# Minibinder edits against an Enterobacteriaceae tyrosine-type recombinase/integrase

Target sequence: MLTDTKLKHLKAREKNYKIADRDGLYVLVTPAGSVTFRYDYRINNRRETLTIGRYGSEGINLVEARGKLAEAKKLITARISPAIKKQEIRKVLSFREYEKHWRKTWNVAESTKALRLSIMDKEVLPYFGKRTLKEISPTDLRILCEEIRDRGAPSTALNVRHLVSKVFEFAIDRGVEVDNPALRVKAKSIATFKPKGRALSEREIGVFFNALA

Starting binder: SSEEDEEIKEDPRALLADLESGKLKDATEKEMERVFMILLYRLGVALMSENDEMVEVVYRAIDLVAAQLKKLKEQ

Predicted complex (target, then binder):
């Protein structure tokens, strides 16, 4: 049976090891010194492991872990896999939530930030924000981009494709199992520019300068 | 004087290098507006080409030009 004092004094070993608490709760201690609360169970003739949380100041304490175990056991009694439910919640996060997390990683100048925010808030989030990533198809992206192009904003349309692609790349890098819809929407099919040509229209320039304000 | 004859580069990497080095620090508002227009066009080309690296180069250059234009317009 674990105590907070015992958890605080656990030492890493050369191999992973486990220490049991009660009711099937245990901790896994890694060679790197990570201490993680886990619970092994059977459901629908499968063996599954729930990772409840990491012990520590950035994680949870023993009391919190025991509470989360009790909640997980209620799901198991109802024949709902807590491990699968946790995974599904992560998969169904909306485009708005992933874009919100992605924008926190930006290391860009203020004008680029302002332009991205203007495009995202005005052209993308009203259409895609409440959808899950799986609900956004290549056709949906192409239609949005073509509508923006047809309003006279081909550079903005290409930027929309680019920004949506980056949100999906961000999610995929973090383990979300989705396809990036931009890979099936060629940029040249939306708009083309000659290698050397005229400046953008006064309207397109105005969109950019409004984003800087 | 031949100061008006200075050629403005159209390659985004070359423009960024000039902006970062301070070579264009004394450019007029009109000259900086021309650089800005070149970069907006090059942004479209980079986006069309799906060249993510070049898109970032162009945005970086635009940031420097926008900051300088803001300073020039406030005078």
């Amino acid at each position: 049976m674990l105590t907070d004092t015992k958890l605080k004094h656990l030492k890493a070993r050369e191999k992973n090891y486990k220490i049991a608490d009660r009711d099937g709760l245990y901790v896994l201690v890694t060679p790197a010194g990570s201490v993680t609360f886990r619970y092994d169970y059977r459901i629908n003739n499968r063996r599954e492991t729930l990772t409840i949380g990491r012990y520590g100041s950035e994680g949870i304490n023993l009391v919190e872990a025991r509470g989360k175990l009790a909640e997980a056991k209620k799901l198991i009694t109802a024949r709902i896999s807590p491990a699968i439910k946790k995974q599904e919640i992560r998969k169904v996060l909306s485009f708005r939530e992933y874009e919100k997390h992605w924008r926190k990683t930006w290391n860009v100048a203020e004008s680029t930030k302002a332009l991205r925010l203007s495009i995202m808030d005005k052209e993308v989030l009203p259409y895609f924000g409440k959808r899950t990533l799986k609900e956004i198809s290549p056709t949906d992206l192409r239609i949005l981009c073509e509508e923006i192009r047809d309003r006279g904003a081909p550079s903005t349309a290409l930027n929309v494709r680019h920004l949506v692609s980056k949100v999906f790349e961000f999610a995929i890098d973090r383990g979300v199992e989705v396809d990036n819809p931009a890979l099936r929407v060629k940029a040249k099919s939306i708009a083309t520019f000659k290698p050397k040509g005229r400046a953008l229209s006064e309207r397109e320039i105005g969109v950019f300068f409004n984003a800087l304000a | 004087s031949s100061e008006e004859d200075e050629e403005i580069k159209e390659d985004p990497r070359a423009l960024l290098a000039d902006l970062e080095s301070g070579k264009l620090k004394d450019a007029t508002e009109k000259e900086m507006e021309r650089v800005f227009m070149i970069l907006l066009y090059r942004l479209g080309v980079a986006l069309m080409s799906e060249n993510d690296e070049m898109v970032e180069v162009v945005y970086r250059a635009i940031d420097l030009v926008a900051a300088q234009l803001k300073k020039l317009k406030e005078q």

All structures and effects on binding described here are computed predictions, not experimental measurements.

## The target's C-terminal segment and His162 region

Trial 1 introduced L40D in binder helix 2, where leucine packed against target Leu200 and Phe208. Predicted binding was essentially unchanged, and the starting design remained the current lead. Aspartate gave up Phe208 but touched Arg198 and Leu200 and hydrogen-bonded to the backbone of Ala199 and Leu200, perhaps offsetting the lost hydrophobic contact.

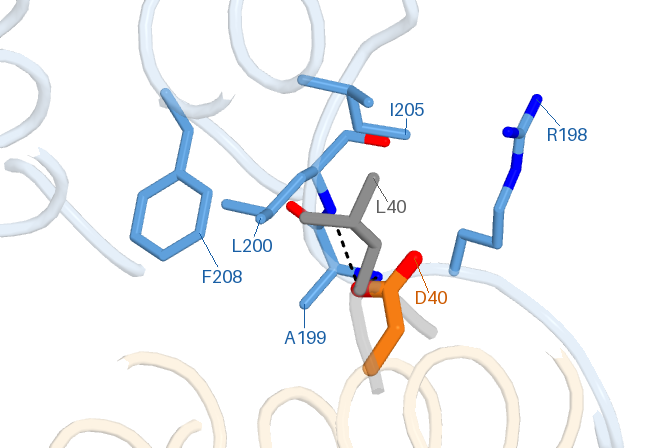
L40D near target Leu200 and Phe208, with the old side chain gray, the new one orange and target residues blue. Each close-up shows one of several predicted models, with close polar atoms joined by dashes; the text follows the consensus of the predictions, so the two can differ.

In trial 2, D52S replaced a helix 3 aspartate that formed a salt bridge with target Lys166, close to the like-charged Glu169. The variant underperformed badly in silico. No reliable pose emerged, suggesting that the salt bridge was worth more than any relief from repulsion.

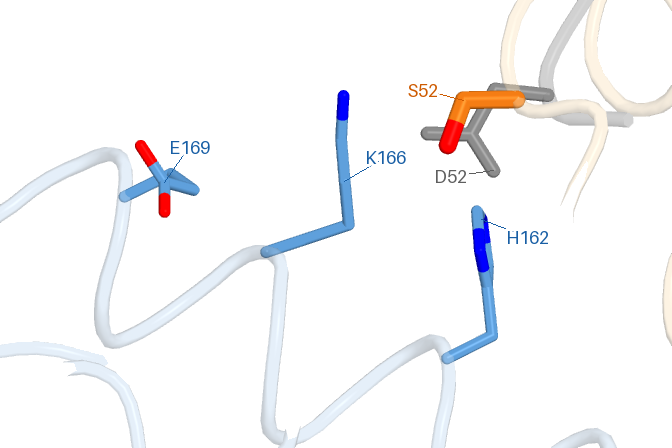
D52S with target His162, Lys166 and Glu169.

Trial 3 tested F36H at a helix 2 ring resting on target Phe208 and Phe209. The modelled interaction became much weaker. The binder could not be placed with confidence; histidine was probably too polar for these aromatic partners.

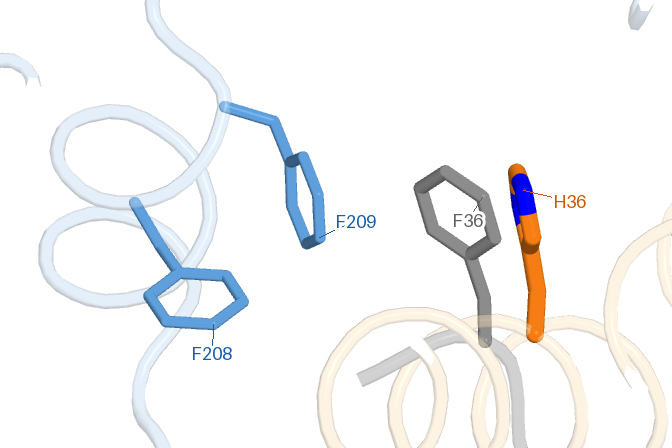
F36H beside target Phe208 and Phe209.

Trial 4 made V55R in helix 3, where valine lay against target His162. This edit was predicted to diminish binding sharply. The pose was uncertain, but a long cation could plausibly crowd His162 and repel nearby Lys166.

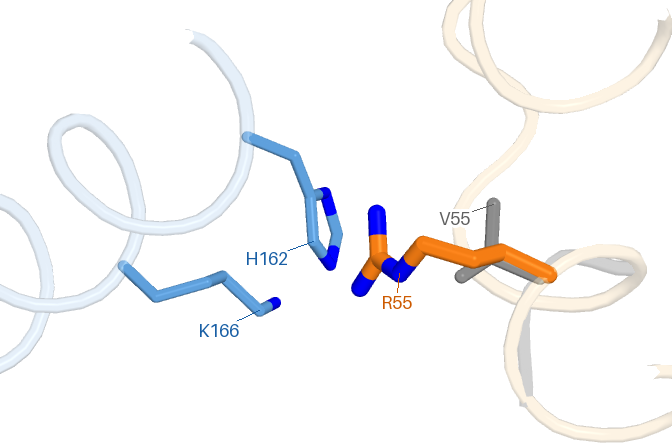
V55R overlaid on the earlier pose, with target His162 and Lys166.

Trial 5 combined L47E, E50M and D52K. Binder Leu47 had packed against target Leu158, Asn159 and His162, while Asp52 paired with Lys166. Glu50, in the loop between helices 2 and 3, had formed a salt bridge with target Arg161 and a hydrogen bond to the Ala187 backbone. Predicted binding was far weaker, with no dependable pose. Burying a charge, removing a salt bridge and facing Lys166 with another lysine could each have contributed.

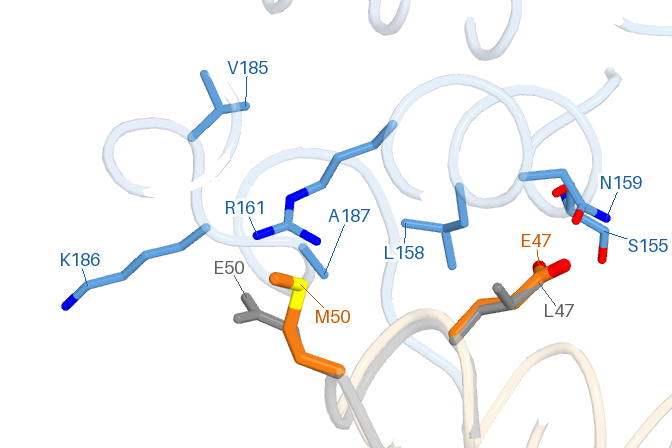
L47E and E50M overlaid on the earlier pose, near target Leu158, Arg161 and Ala187.

## The Thr112 patch and binder helices 2 and 3

In trial 6, Y59S replaced a helix 3 tyrosine that touched target Thr112 and Leu115 and hydrogen-bonded to Asn159. The variant underperformed in silico. Its placement was unresolved, and serine was presumably too short to reach these partners.

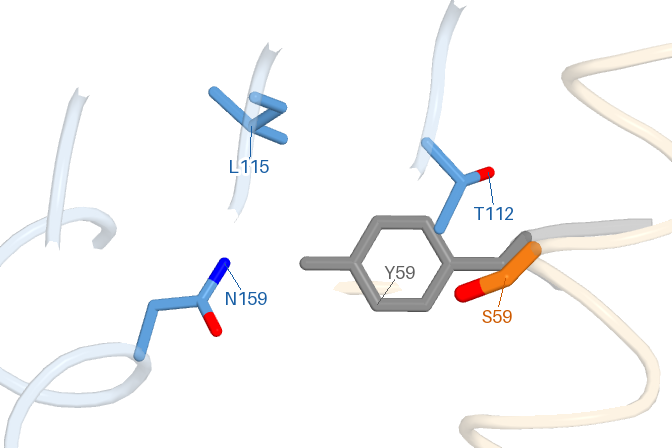
Y59S with target Thr112, Leu115 and Asn159.

Trial 7 applied F36M to the binder residue facing target Phe208 and Phe209. The modelled interaction held steady, and the current lead was retained. Methionine kept contact with both rings. Set against histidine, this suggested that hydrophobicity mattered more here than aromaticity.

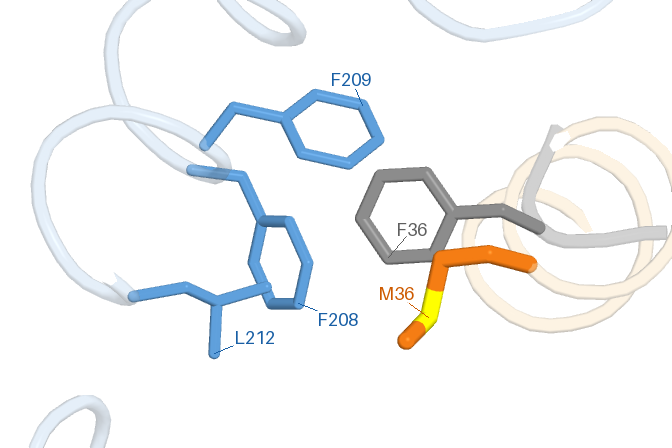
F36M near target Phe208, Phe209 and Leu212.

Trial 8 brought together L47F, E50D and E56V. The original residues had contacted, respectively, the target's Leu158 patch, Arg161 and Ala187, and Arg116 through a salt bridge from helix 3. The set was predicted to diminish binding greatly and gave no trustworthy pose. A bulkier ring, a shorter acid and a lost charge were all possible causes.

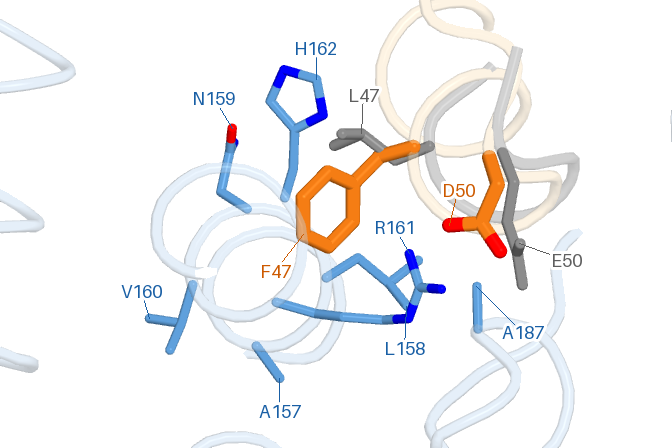
L47F and E50D overlaid on the earlier pose, near target Leu158, Arg161 and His162.

Trial 9 comprised V45F, L47M and D63E. Binder Val45 only grazed target Phe193 and Lys194, and Leu47 sat against Leu158. Asp63, in helix 3, hydrogen-bonded to target Ser111 and Thr112 and to the backbone of Ala109 and Thr112. Predicted binding was much weaker, leaving the pose in doubt. A longer acid might have disrupted those bonds, although neither of the other edits could be excluded.

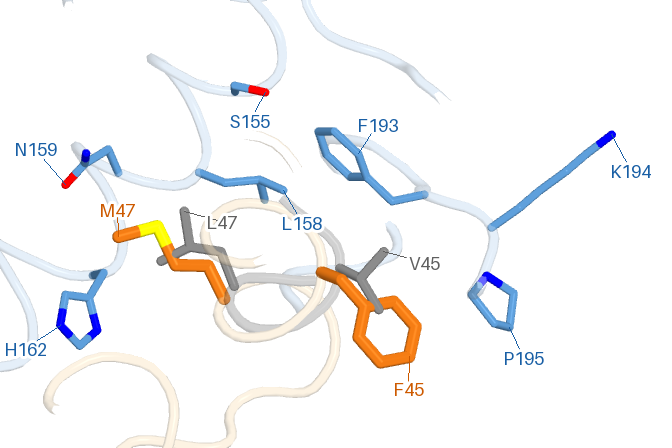
L47M and V45F near target Leu158, His162 and Phe193.

## The middle of binder helix 2

Trial 10 introduced G44N at a glycine that made only glancing contact with target Ser155, Leu158 and Phe193. The variant outperformed the current lead in silico and replaced it. Asparagine packed against Phe193, Arg198 and Ala199 and hydrogen-bonded to the backbone of Gly197 and Arg198, although binder Tyr41 lost its hold on target Lys194. The new side chain probably filled vacant space while satisfying exposed backbone groups.

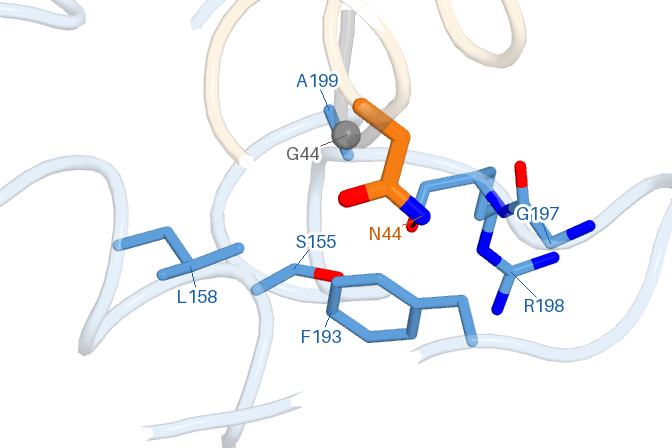
G44N with target Ser155, Phe193, Gly197 and Arg198.

In trial 11, S49E changed a serine with no persistent target contact. The modelled interaction grew stronger, and the edit was carried forward with G44N. Glutamate also lacked a steady partner, so direct contacts did not explain the gain. Elsewhere, binder Tyr41 regained target Lys194, while binder Leu40 and Leu43 lost contact with target Ala199.

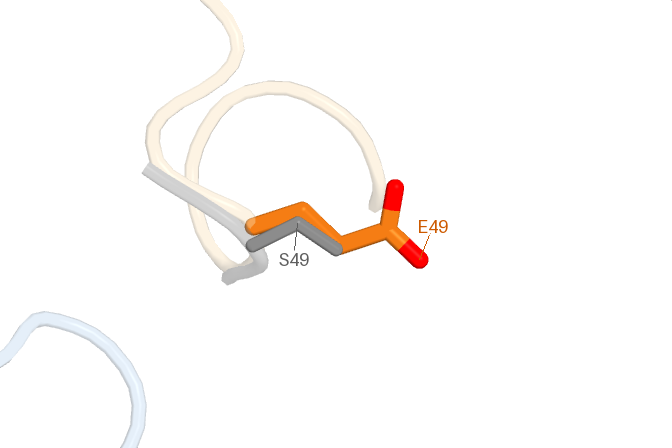
S49E, with no target residue near enough to be drawn.

## The interface flanks and the target's Phe193 loop

Trial 12 combined F36R, E56G and D63Y, at binder positions that had engaged target Phe208 and Phe209, Arg116, and the Ala109–Thr112 stretch, respectively. Predicted binding was far weaker, and no convincing pose was found. The set put a charge at a hydrophobic site and removed acids that made polar contacts, but the individual effects were inseparable.

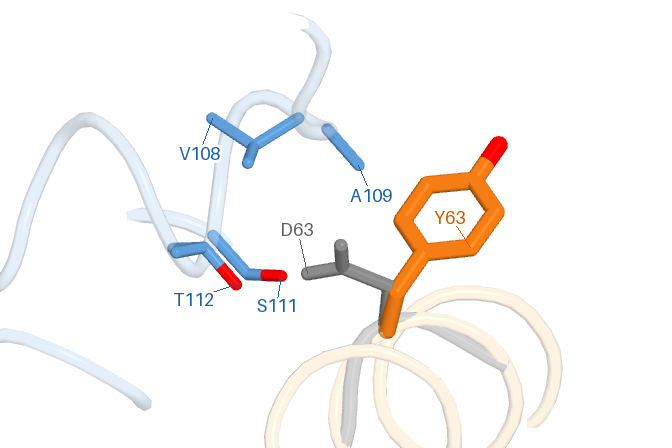
D63Y overlaid on the earlier pose, with target Ala109, Ser111 and Thr112.

Trial 13 tested M48Q in helix 2, where methionine packed against target Lys188, Thr192 and Phe193. The variant underperformed in silico and was set aside. Glutamine kept Lys188 and Thr192 but exchanged Phe193 packing for a hydrogen bond to that residue's backbone. Binder Tyr41 and Arg42 lost their bonds to the backbone of target Lys194 and Pro195, which may have made the exchange unfavorable in this setting.

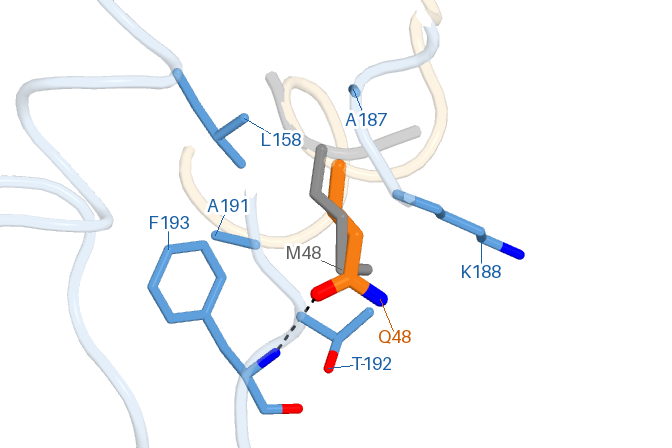
M48Q with target Lys188, Thr192 and Phe193.

Trial 14 joined D5L, M48Q and Y59E. Binder Asp5, in an N-terminal loop, had no regular target contact; Met48 lay against target Lys188, Thr192 and Phe193; and Tyr59 engaged Thr112, Leu115 and Asn159. Together the edits were predicted to boost binding, and all entered the current lead.

The pose shifted. Leu5 stayed clear of the target, Gln48 again bonded to the Phe193 backbone, and Glu59 touched Thr112 and formed a salt bridge with target Arg116. Binder Glu49 also paired with target Lys188. These charge pairs offered a plausible explanation, with glutamate at 59 reaching partners that serine presumably could not. Since M48Q alone had been unfavorable, the gain required D5L, Y59E or both, possibly acting together with it.

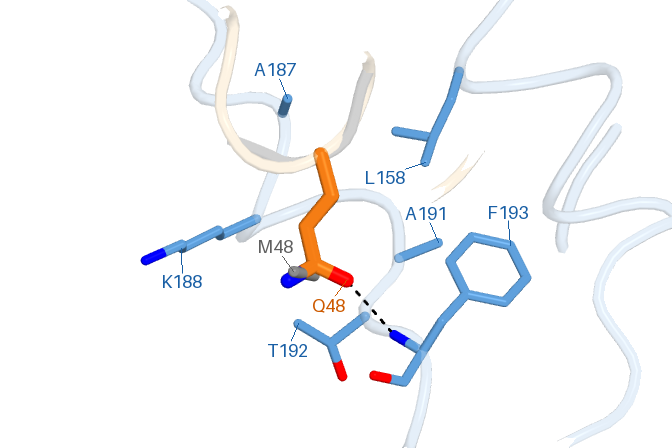
M48Q in the combined variant, near target Lys188, Thr192 and Phe193.

Trial 15 made N44H, E50W and A67G. By then, binder Asn44 hydrogen-bonded to target Ser155 and touched Phe193. Glu50 still held Arg161 and Ala187, and Ala67 in helix 3 had no lasting target contact. The modelled interaction weakened markedly, and the pose became unreliable. Losing the Arg161 salt bridge was one candidate cause, alongside crowding by histidine and helix destabilization by glycine.

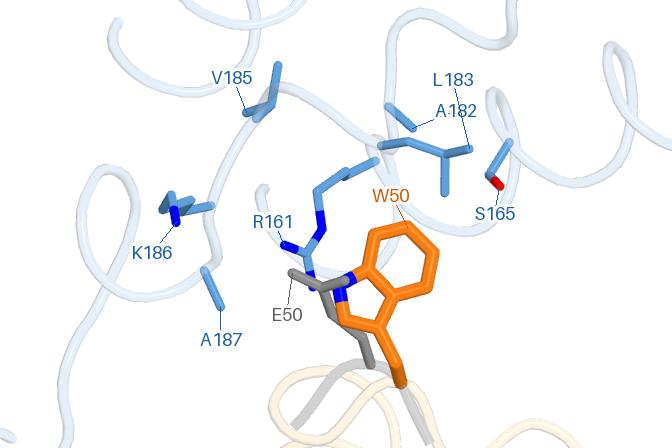
E50W near target Arg161, Lys186 and Ala187.

Trial 16 introduced M37K at a helix 2 methionine that no longer touched the target consistently. Predicted binding was about the same, and the edit was not adopted. The pose shifted and lysine met target Ile205, apparently too peripheral a contact to matter.

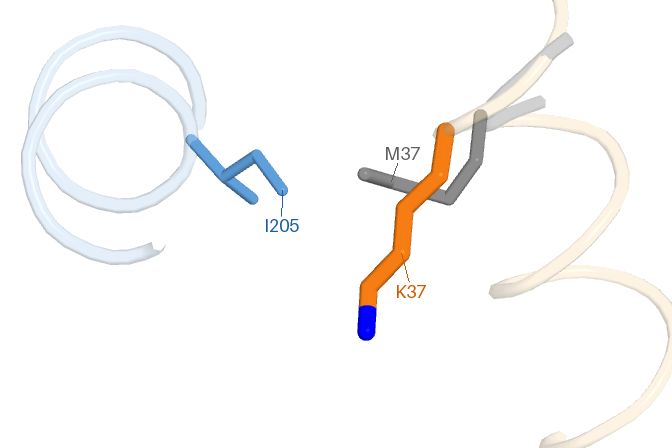
M37K beside target Ile205.

## The overall interface

The best design came from trial 14 and carried D5L, G44N, M48Q, S49E and Y59E. It far outperformed the starting binder in silico, with a confidently predicted interface.

Final binder: SSEELEEIKEDPRALLADLESGKLKDATEKEMERVFMILLYRLNVALQEENDEMVEVVERAIDLVAAQLKKLKEQ

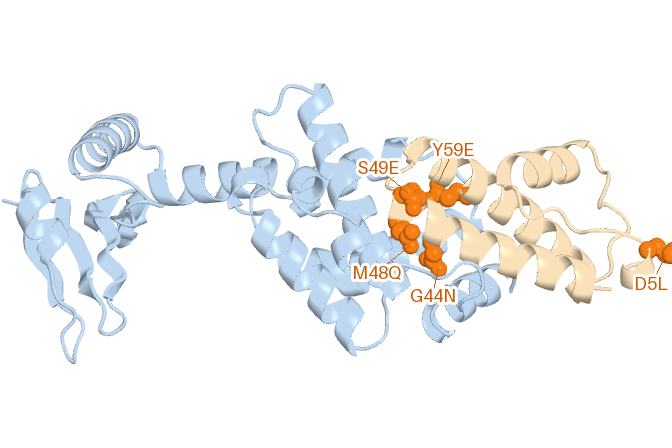
The final complex, with the target pale blue, the binder pale orange and side chains differing from the start as orange spheres.

The predictions favored acidic binder residues facing the target's basic ones: Glu49 with Lys188, Glu50 with Arg161, Asp52 with Lys166 and Glu59 with Arg116. Of these, Asp52 had the clearest support from a single edit. At the center, they favored compact hydrophobic side chains, with binder Leu47 against target Leu158, Asn159 and His162, and Val55 against His162.

Hydrogen bonds completed the modelled interface, linking binder Tyr41 to the target's Lys194 backbone, Asn44 to Ser155, and Asp63 to the Ala109–Thr112 stretch. Binder Gln48 bonded to the Phe193 backbone, but was favored only alongside D5L and Y59E.

The predictions argued against serine at binder position 52 or 59 and arginine at 55. Position 36 accepted methionine but not histidine in the starting design, although it was not among the final contacts. Every set that altered Leu47, Glu50 or Asp63 fared poorly, so the predictions favored preserving them, with the caveat that none was tested alone.